The target was a DUF2283 domain-containing protein from Pseudomonas aeruginosa: MAVMGVVCGYHASLPRYAVRTDDGFAIVDVLVGELRIGDSVRGPLENNGMAVLINRTTGELVEVAVEAVHASQDAAESLLRRK

The starting binder was a 126-residue nanobody: QVQLVESGGGLVQAGGSLRLSCAASGNLRNVKSVGWYRQTPGSQRELVATIDVRNTNYAGNTNYVDSVKGRFTISGDNAKNTVYLQMSSLKPEDTAVYYCNLQKQDDEGYWSMEYWGQGTQVTVSS

The site combined a target strand and loop, running from C8 to S13, with a helix bearing Q73, D74, E77, L80 and R81. The nanobody's CDR3 lay along the strand, with Y110, S112 and E114 forming backbone hydrogen bonds to the target's A12, Y10 and C8. Binder residues K104, W111, M113 and Y115 met the helix, as did the N-terminus and N27 of CDR1. Numbering is sequential along each chain and follows no antibody scheme.

Every statement about binding here rests on a computed assessment of a modelled structure, and nothing was measured.

## Candidate 1: position 110

Y110->E replaced a CDR3 tyrosine that held the target's A12 through its backbone. The substitution was predicted to improve binding. Glutamate kept that hydrogen bond and added a salt bridge to the target's K83, a plausible source of the gain. This candidate became the parent sequence.

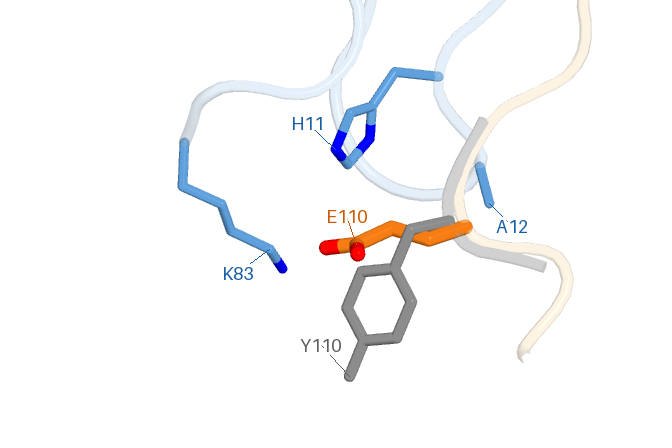
Y110->E beside target residues H11, A12 and K83, with the old side chain gray, the new one orange and the target blue. The close-ups each come from a single predicted structure, whose polar contacts are dashed; the text follows the consensus of the predictions, so the two can differ.

## Candidate 2: positions 30, 113 and 114

N30->W changed a CDR1 residue with no stable contact. It came with M113->I, at a methionine nestled among the target's C8, G9, A18, F25, E77 and L80, and E114->D, at a glutamate bound to C8.

Predicted binding was stronger, and all three were carried forward. W30 grazed the target's R81, I113 retained C8, G9, F25 and L80, and D114 kept the backbone bond. The binder's E110 also bonded to S13, and its Y115 reached F25. A compact branched side chain may have suited the hydrophobic pocket, though no substitution could be credited separately.

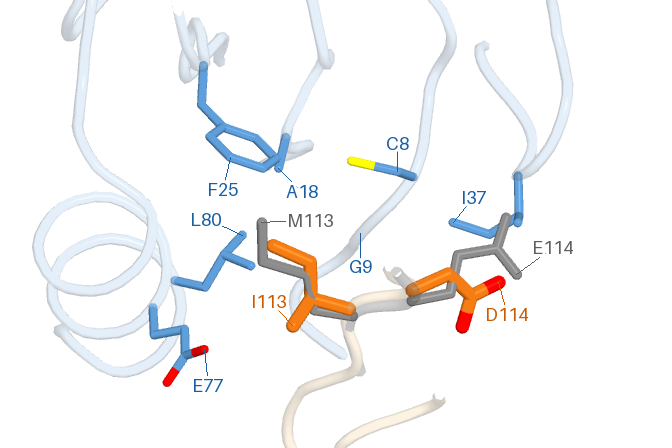
M113->I and E114->D among target residues C8, G9, A18, F25, I37, E77 and L80.

## Candidate 3: positions 29, 33 and 113

R29->F and S33->T altered CDR1 residues without lasting contacts, while I113->F replaced the isoleucine in the pocket. The candidate ranked lower and was set aside. F29 and T33 stayed off the target. F113 reached further target residues, including A18 and A76, but the binder's Q1 lost Q73 and its Y115 lost F25. The larger ring may have filled the pocket at its neighbours' expense.

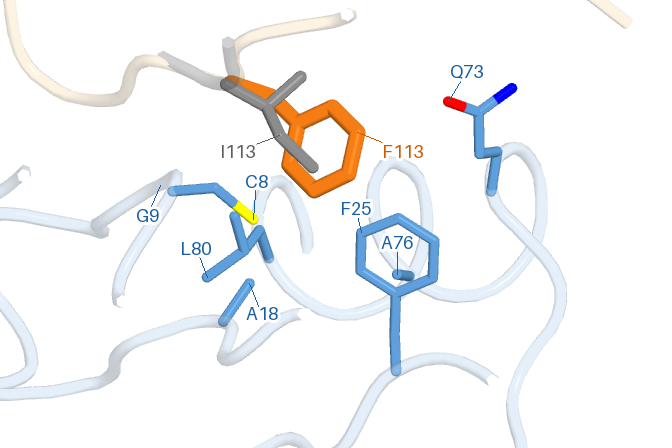
I113->F among target residues C8, G9, A18, F25, Q73, A76 and L80.

## Candidate 4: positions 110, 113 and 114

E110->Y and I113->M restored starting residues, replacing a glutamate bonded to the target's A12 and S13 and the pocket isoleucine. D114->T changed the backbone partner of C8. Predicted affinity was much lower. Y110 lacked the S13 bond and M113 touched only A18 and F25. These losses, or the removal of two negative charges, may have outweighed an added hydrogen bond from T114 to C8.

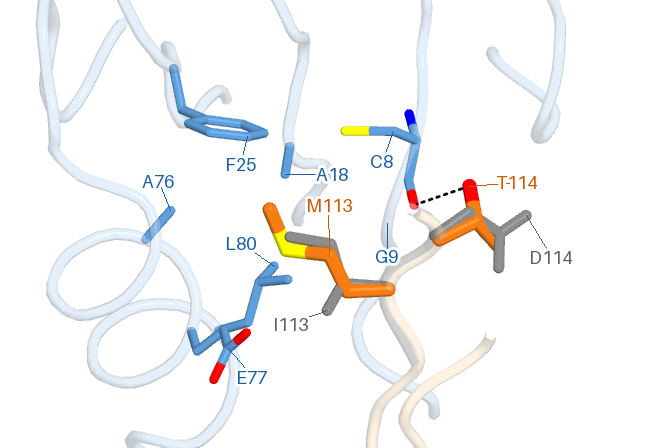
I113->M and D114->T near target residues C8, G9, A18, F25, A76, E77 and L80.

## Candidate 5: positions 109, 112 and 115

G109->T replaced a glycine that brushed the target's A12, and S112->A a serine paired with Y10. Y115->S removed a ring that rested on F25 and Q73 and donated a hydrogen bond to E77. The combination was predicted to be strongly deleterious, and no reliable binding geometry emerged. Losing the tyrosine was a likely contributor, since serine could hardly span the same distance.

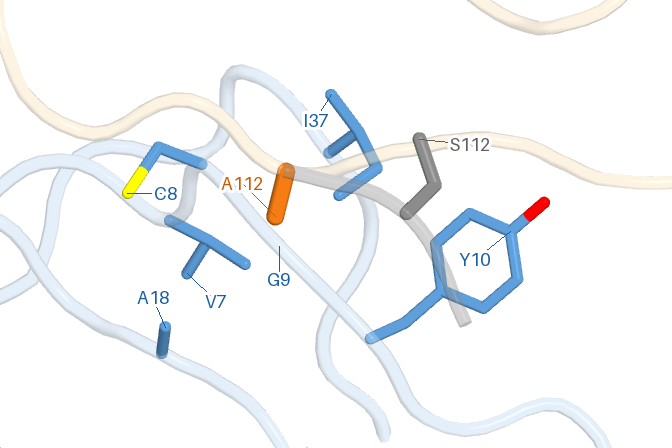
S112->A, laid onto the parent's pose, near target residues V7 to Y10, A18 and I37.

## Candidate 6: positions 27, 110 and 114

N27->S changed a residue in marginal contact with the target's D74. E110->R and D114->L replaced the acidic residues bonded to A12, S13 and C8. This candidate ranked far below the parent sequence. The backbone bonds survived and L114 leaned on the target's I37, but the S13 bond and D74 contact were gone. Reversing the charge at 110, in a region with the target's K83 nearby, may have been costly.

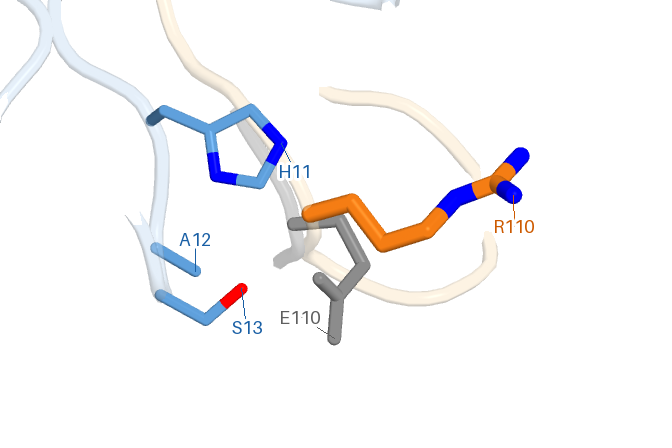
E110->R beside target residues H11, A12 and S13.

## Candidate 7: positions 105, 112 and 114

Q105->R altered a CDR3 glutamine that skimmed the target's Y10, while S112->R and D114->S changed the backbone partners of Y10 and C8. Predicted binding was far weaker, and the nanobody could not be placed with confidence. Two added arginines and a lost aspartate made the loop markedly more positive, but there were no dependable contacts to confirm a cause.

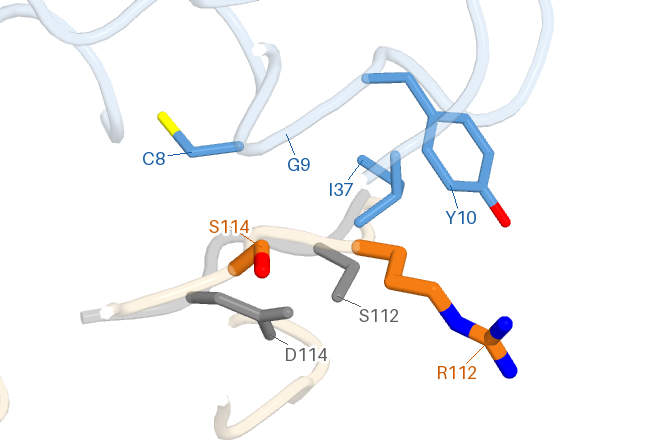
S112->R and D114->S with target residues C8, G9, Y10 and I37.

## Candidate 8: positions 56, 103 and 113

T56->N in CDR2 and Q103->R in CDR3 changed residues with no persistent contact. I113->L exchanged the isoleucine against the target's C8, G9, F25 and L80 for its isomer.

The set was predicted to be beneficial and became the parent sequence. L113 lay against C8, E77 and L80, R103 just reached I37, and N56 remained clear of the target. The binder's W30 now rested on both E77 and R81, although Y115 left F25 and the framework's R45 approached the like-charged target residue R20. Closer packing along the helix may have explained the gain, which could not be assigned to any one substitution.

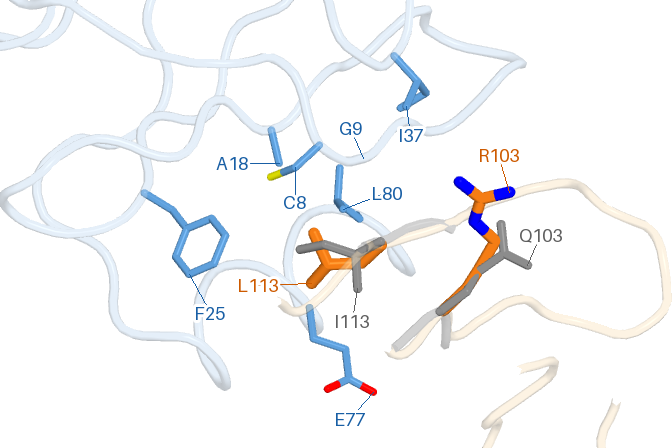
I113->L and Q103->R among target residues C8, G9, A18, F25, I37, E77 and L80.

## Candidate 9: position 115

Y115->E replaced the tyrosine that lay on the target's Q73 and hydrogen-bonded to E77. It was predicted to impair binding severely. E115 found no stable partner, the nanobody shifted, and its W30 and K104 no longer packed against E77. The ring and its hydroxyl had probably helped anchor the helix, and repulsion from E77 may have added to their loss.

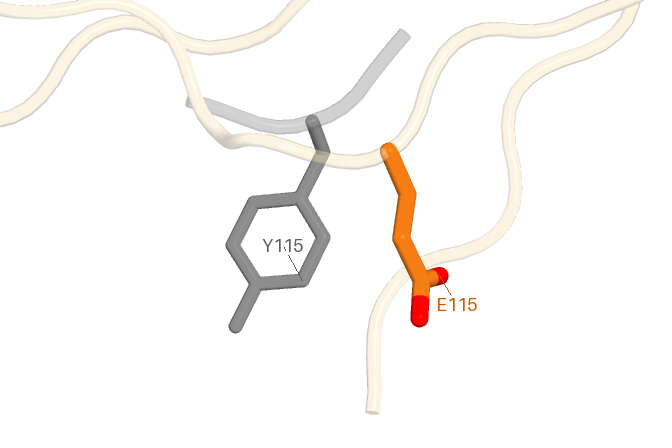
Y115->E, with the parent laid onto the new pose and no target residue close enough to draw.

## Candidate 10: positions 109, 110 and 112

G109->Q, E110->D and S112->P altered residues that respectively grazed the target's Y10, contacted H11 and A12, and paired with Y10. The candidate ranked much lower and had no credible pose. Proline lacks an amide hydrogen and restricts the backbone, so it may have disrupted the strand pairing, though it was not tested alone.

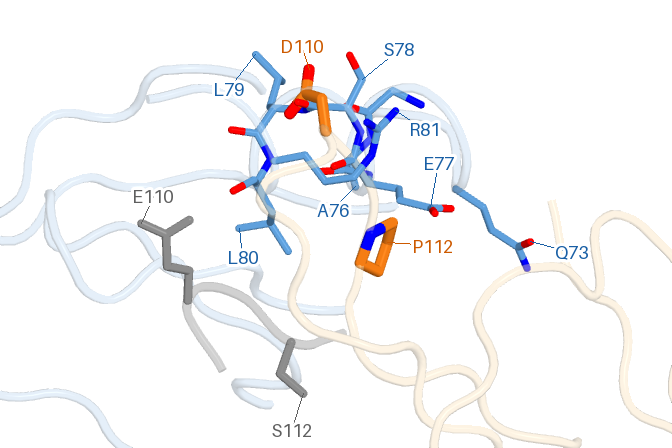
E110->D and S112->P, laid onto the parent's pose, with target residues Q73 and A75 to R81.

## Candidate 11: position 113

L113->R changed only the leucine lodged against the target's C8, E77 and L80. Predicted affinity fell sharply, and no convincing complex was obtained. A long, charged side chain was probably hard to bury in this largely hydrophobic pocket, even with E77 at its rim.

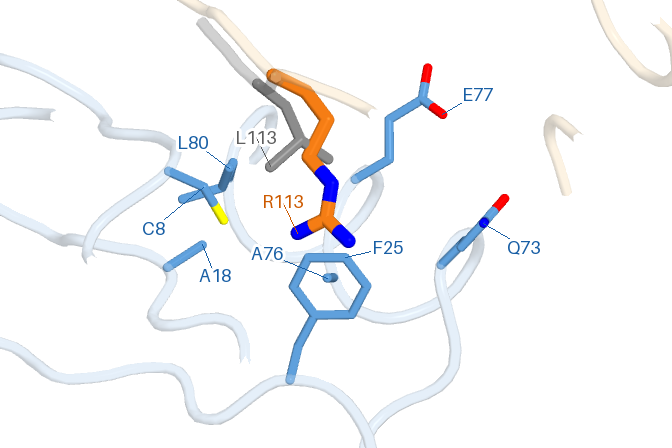
L113->R, laid onto the parent's pose, among target residues C8, A18, F25, Q73, A76, E77 and L80.

## Candidate 12: positions 104, 112 and 115

K104->R replaced a lysine salt-bridged to the target's E77, S112->H the partner of Y10, and Y115->N the tyrosine on Q73 and E77. Together they were predicted to be highly deleterious, leaving the pose uncertain. Arginine preserved the charge at 104, so suspicion fell more on the lost tyrosine or the added bulk at 112.

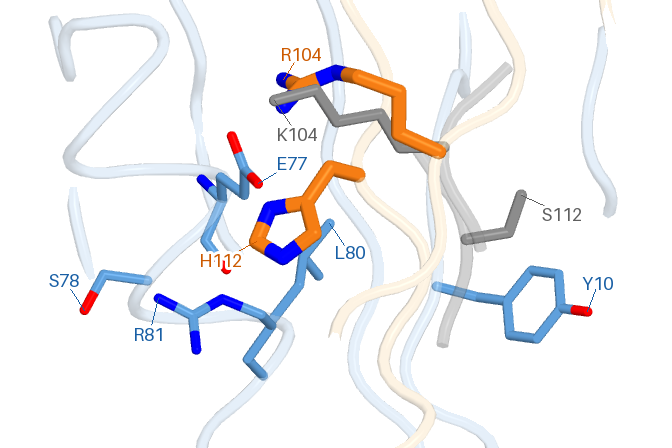
S112->H and K104->R, laid onto the parent's pose, near target residues Y10, E77, S78, L80 and R81.

## Candidate 13: positions 112, 113 and 114

S112->A, L113->F and D114->E changed consecutive residues facing the target's Y10, the pocket and C8. Predicted binding was weaker. Both backbone bonds persisted, E114 touched I37, and F113 spread across A18, F25, Q73 and A76 as well as leucine's partners. However, the binder's Q1, W30 and Q105 lost contacts with Q73, E77 and Y10, respectively. As in candidate 3, phenylalanine's wider reach coincided with losses elsewhere, suggesting that it was too bulky.

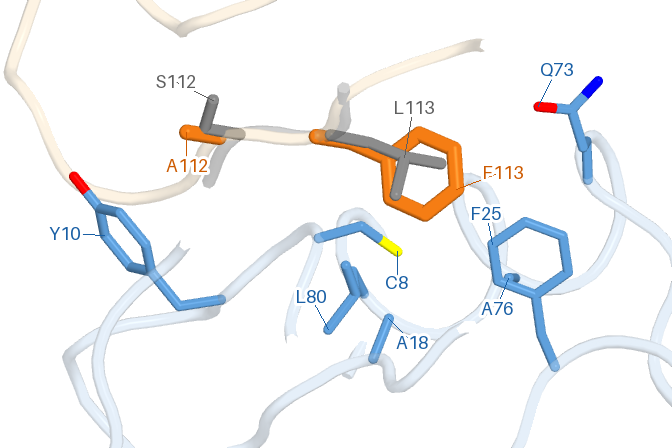
L113->F and S112->A among target residues C8, Y10, A18, F25, Q73, A76 and L80.

## Candidate 14: positions 29, 111 and 114

R29->I changed a residue without a stable contact, and D114->E lengthened the partner of the target's C8. W111->Y replaced a tryptophan spanning H11, E77 and R81. The candidate ranked far lower, with no well-defined pose. Since E114 had been compatible with a defined interface before, the smaller ring at 111 was the likelier cause, although unproven.

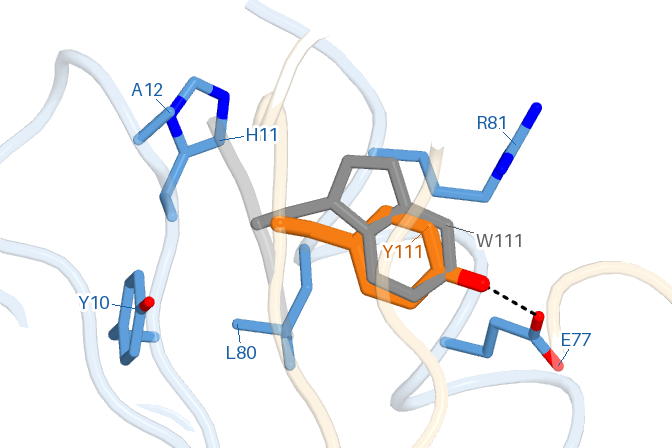
W111->Y among target residues Y10, H11, A12, E77, L80 and R81.

## Candidate 15: positions 30, 54 and 114

W30->T removed the ring resting on the target's E77 and R81, R54->V changed a CDR2 residue with no regular contact, and D114->I replaced the aspartate against C8. These were predicted to impair binding greatly, and the nanobody's placement was unreliable. Reduced cover of the helix and the lost acid at 114 were both plausible reasons.

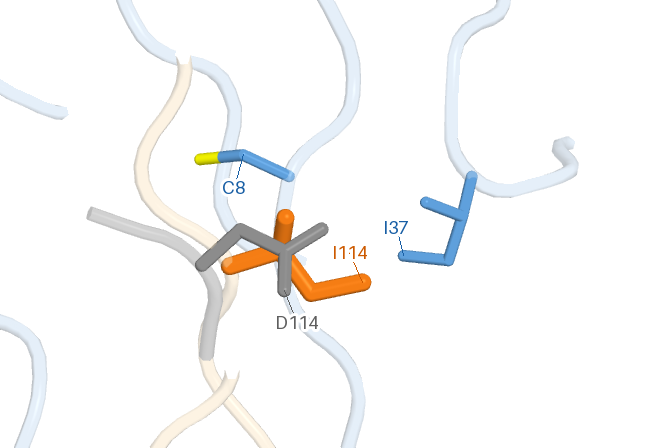
D114->I beside target residues C8 and I37.

## Candidate 16: position 115

Y115->Q replaced the tyrosine contacting the target's Q73 and E77 with a neutral amide. Predicted affinity was far lower, and no trustworthy pose was found. Glutamine carried no charge to repel E77 and could still donate hydrogen bonds. Read with candidate 9, this suggested that the position depended on tyrosine's shape and reach.

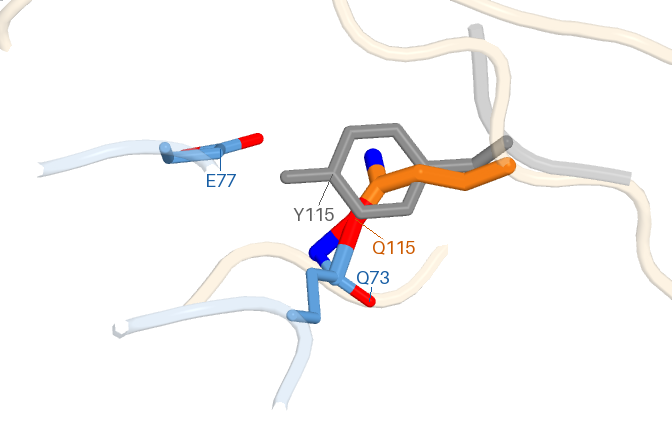
Y115->Q beside target residues Q73 and E77.

## Candidate 17: positions 109, 112 and 115

G109->I and S112->K enlarged two residues next to the target's Y10, while Y115->F removed the hydroxyl bonded to E77. Predicted binding was much weaker. I109 reached the target's H11 and R81, K112 kept Y10 and added I37, and F115 stayed on Q73. The hydrogen bond to E77 disappeared, however, as did the binder's Q105 bond to Y10 and W111 contact with H11. The new packing apparently did not compensate.

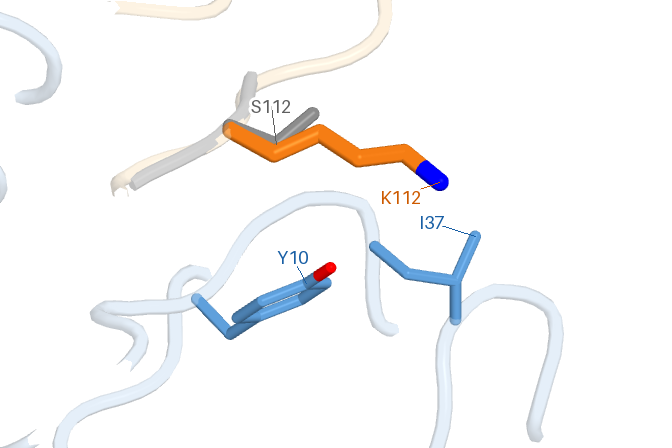
S112->K beside target residues Y10 and I37.

## Candidate 18: positions 105, 113 and 115

Q105->F replaced a glutamine hydrogen-bonded to the target's Y10, L113->P the pocket leucine, and Y115->H the tyrosine on the helix. The candidate ranked far below the parent sequence. It adopted a different pose, with F105 against the target's V6, C8 and R20, and neither P113 nor H115 engaged. Losing both hydrophobic anchors probably undid the original arrangement.

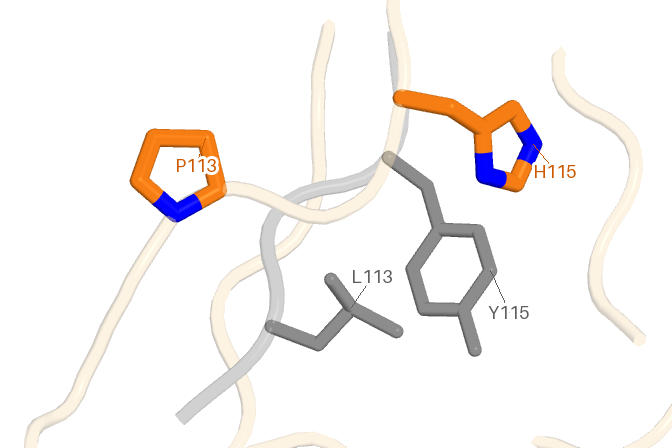
L113->P and Y115->H, with the parent laid onto the new pose and no target residue close enough to draw.

## Candidate 19: positions 103, 112 and 114

R103->I changed a residue at the edge of the target's I37, while S112->D and D114->K altered the charges at the positions paired with Y10 and C8. The substitutions were predicted to be strongly deleterious, and no dependable pose resulted. The rearranged charges may have disturbed the strand pairing, but their separate effects were unresolved.

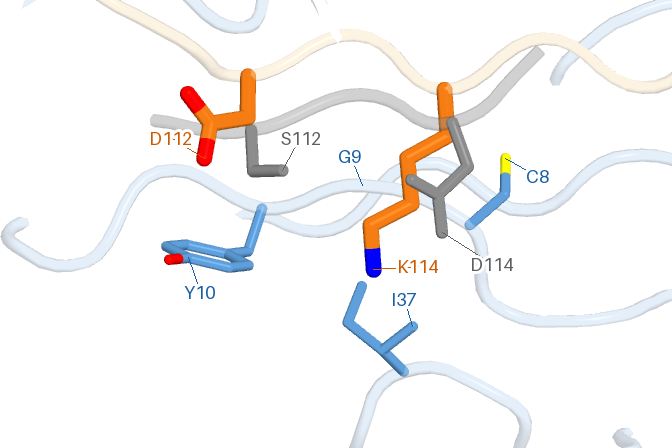
D114->K and S112->D, laid onto the parent's pose, near target residues C8, G9, Y10 and I37.

## The resulting design

Candidate 8 was the best overall, with a confidently modelled interface and much stronger predicted binding than the start. It carried N30->W, T56->N, Q103->R, Y110->E, M113->L and E114->D.

Its sequence was: QVQLVESGGGLVQAGGSLRLSCAASGNLRWVKSVGWYRQTPGSQRELVATIDVRNNNYAGNTNYVDSVKGRFTISGDNAKNTVYLQMSSLKPEDTAVYYCNLRKQDDEGEWSLDYWGQGTQVTVSS

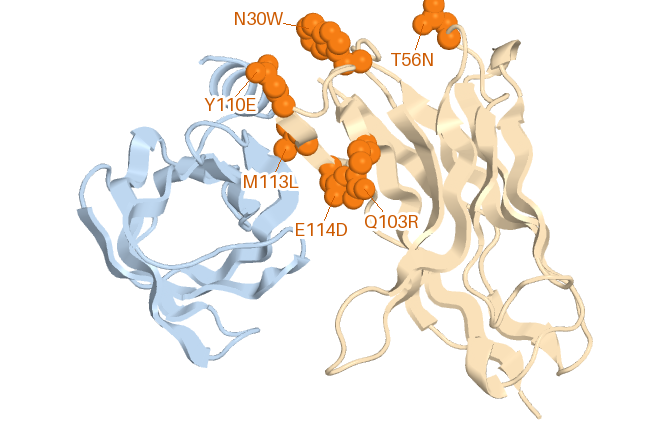
The whole final complex, with the target pale blue, the binder pale orange and side chains that differ from the start as orange spheres.

The predictions favored a CDR3 that paired with the target's A12, Y10 and C8 through the backbone at binder positions 110, 112 and 114. Glutamate was preferred to tyrosine at 110, the only gain traced to a single substitution. A small serine at 112 and an aspartate at 114 accompanied the best designs, although neither position was varied alone.

At binder position 113, the predictions favored a medium-sized aliphatic residue, leucine or isoleucine, between the target's C8 and L80. Against the helix they favored tyrosine at 115, with its ring on Q73 and its hydroxyl directed to E77. The best design also placed tryptophans at 30 and 111 against E77 and R81, and a lysine at 104 to pair with E77.

The clearest things to avoid were arginine at 113 and a flexible polar replacement for Y115. Phenylalanine at 113, proline in the paired segment, bulky residues at 109 or 112, and loss of the acids at 110 or 114 appeared only in lower-ranked candidates, always alongside other substitutions.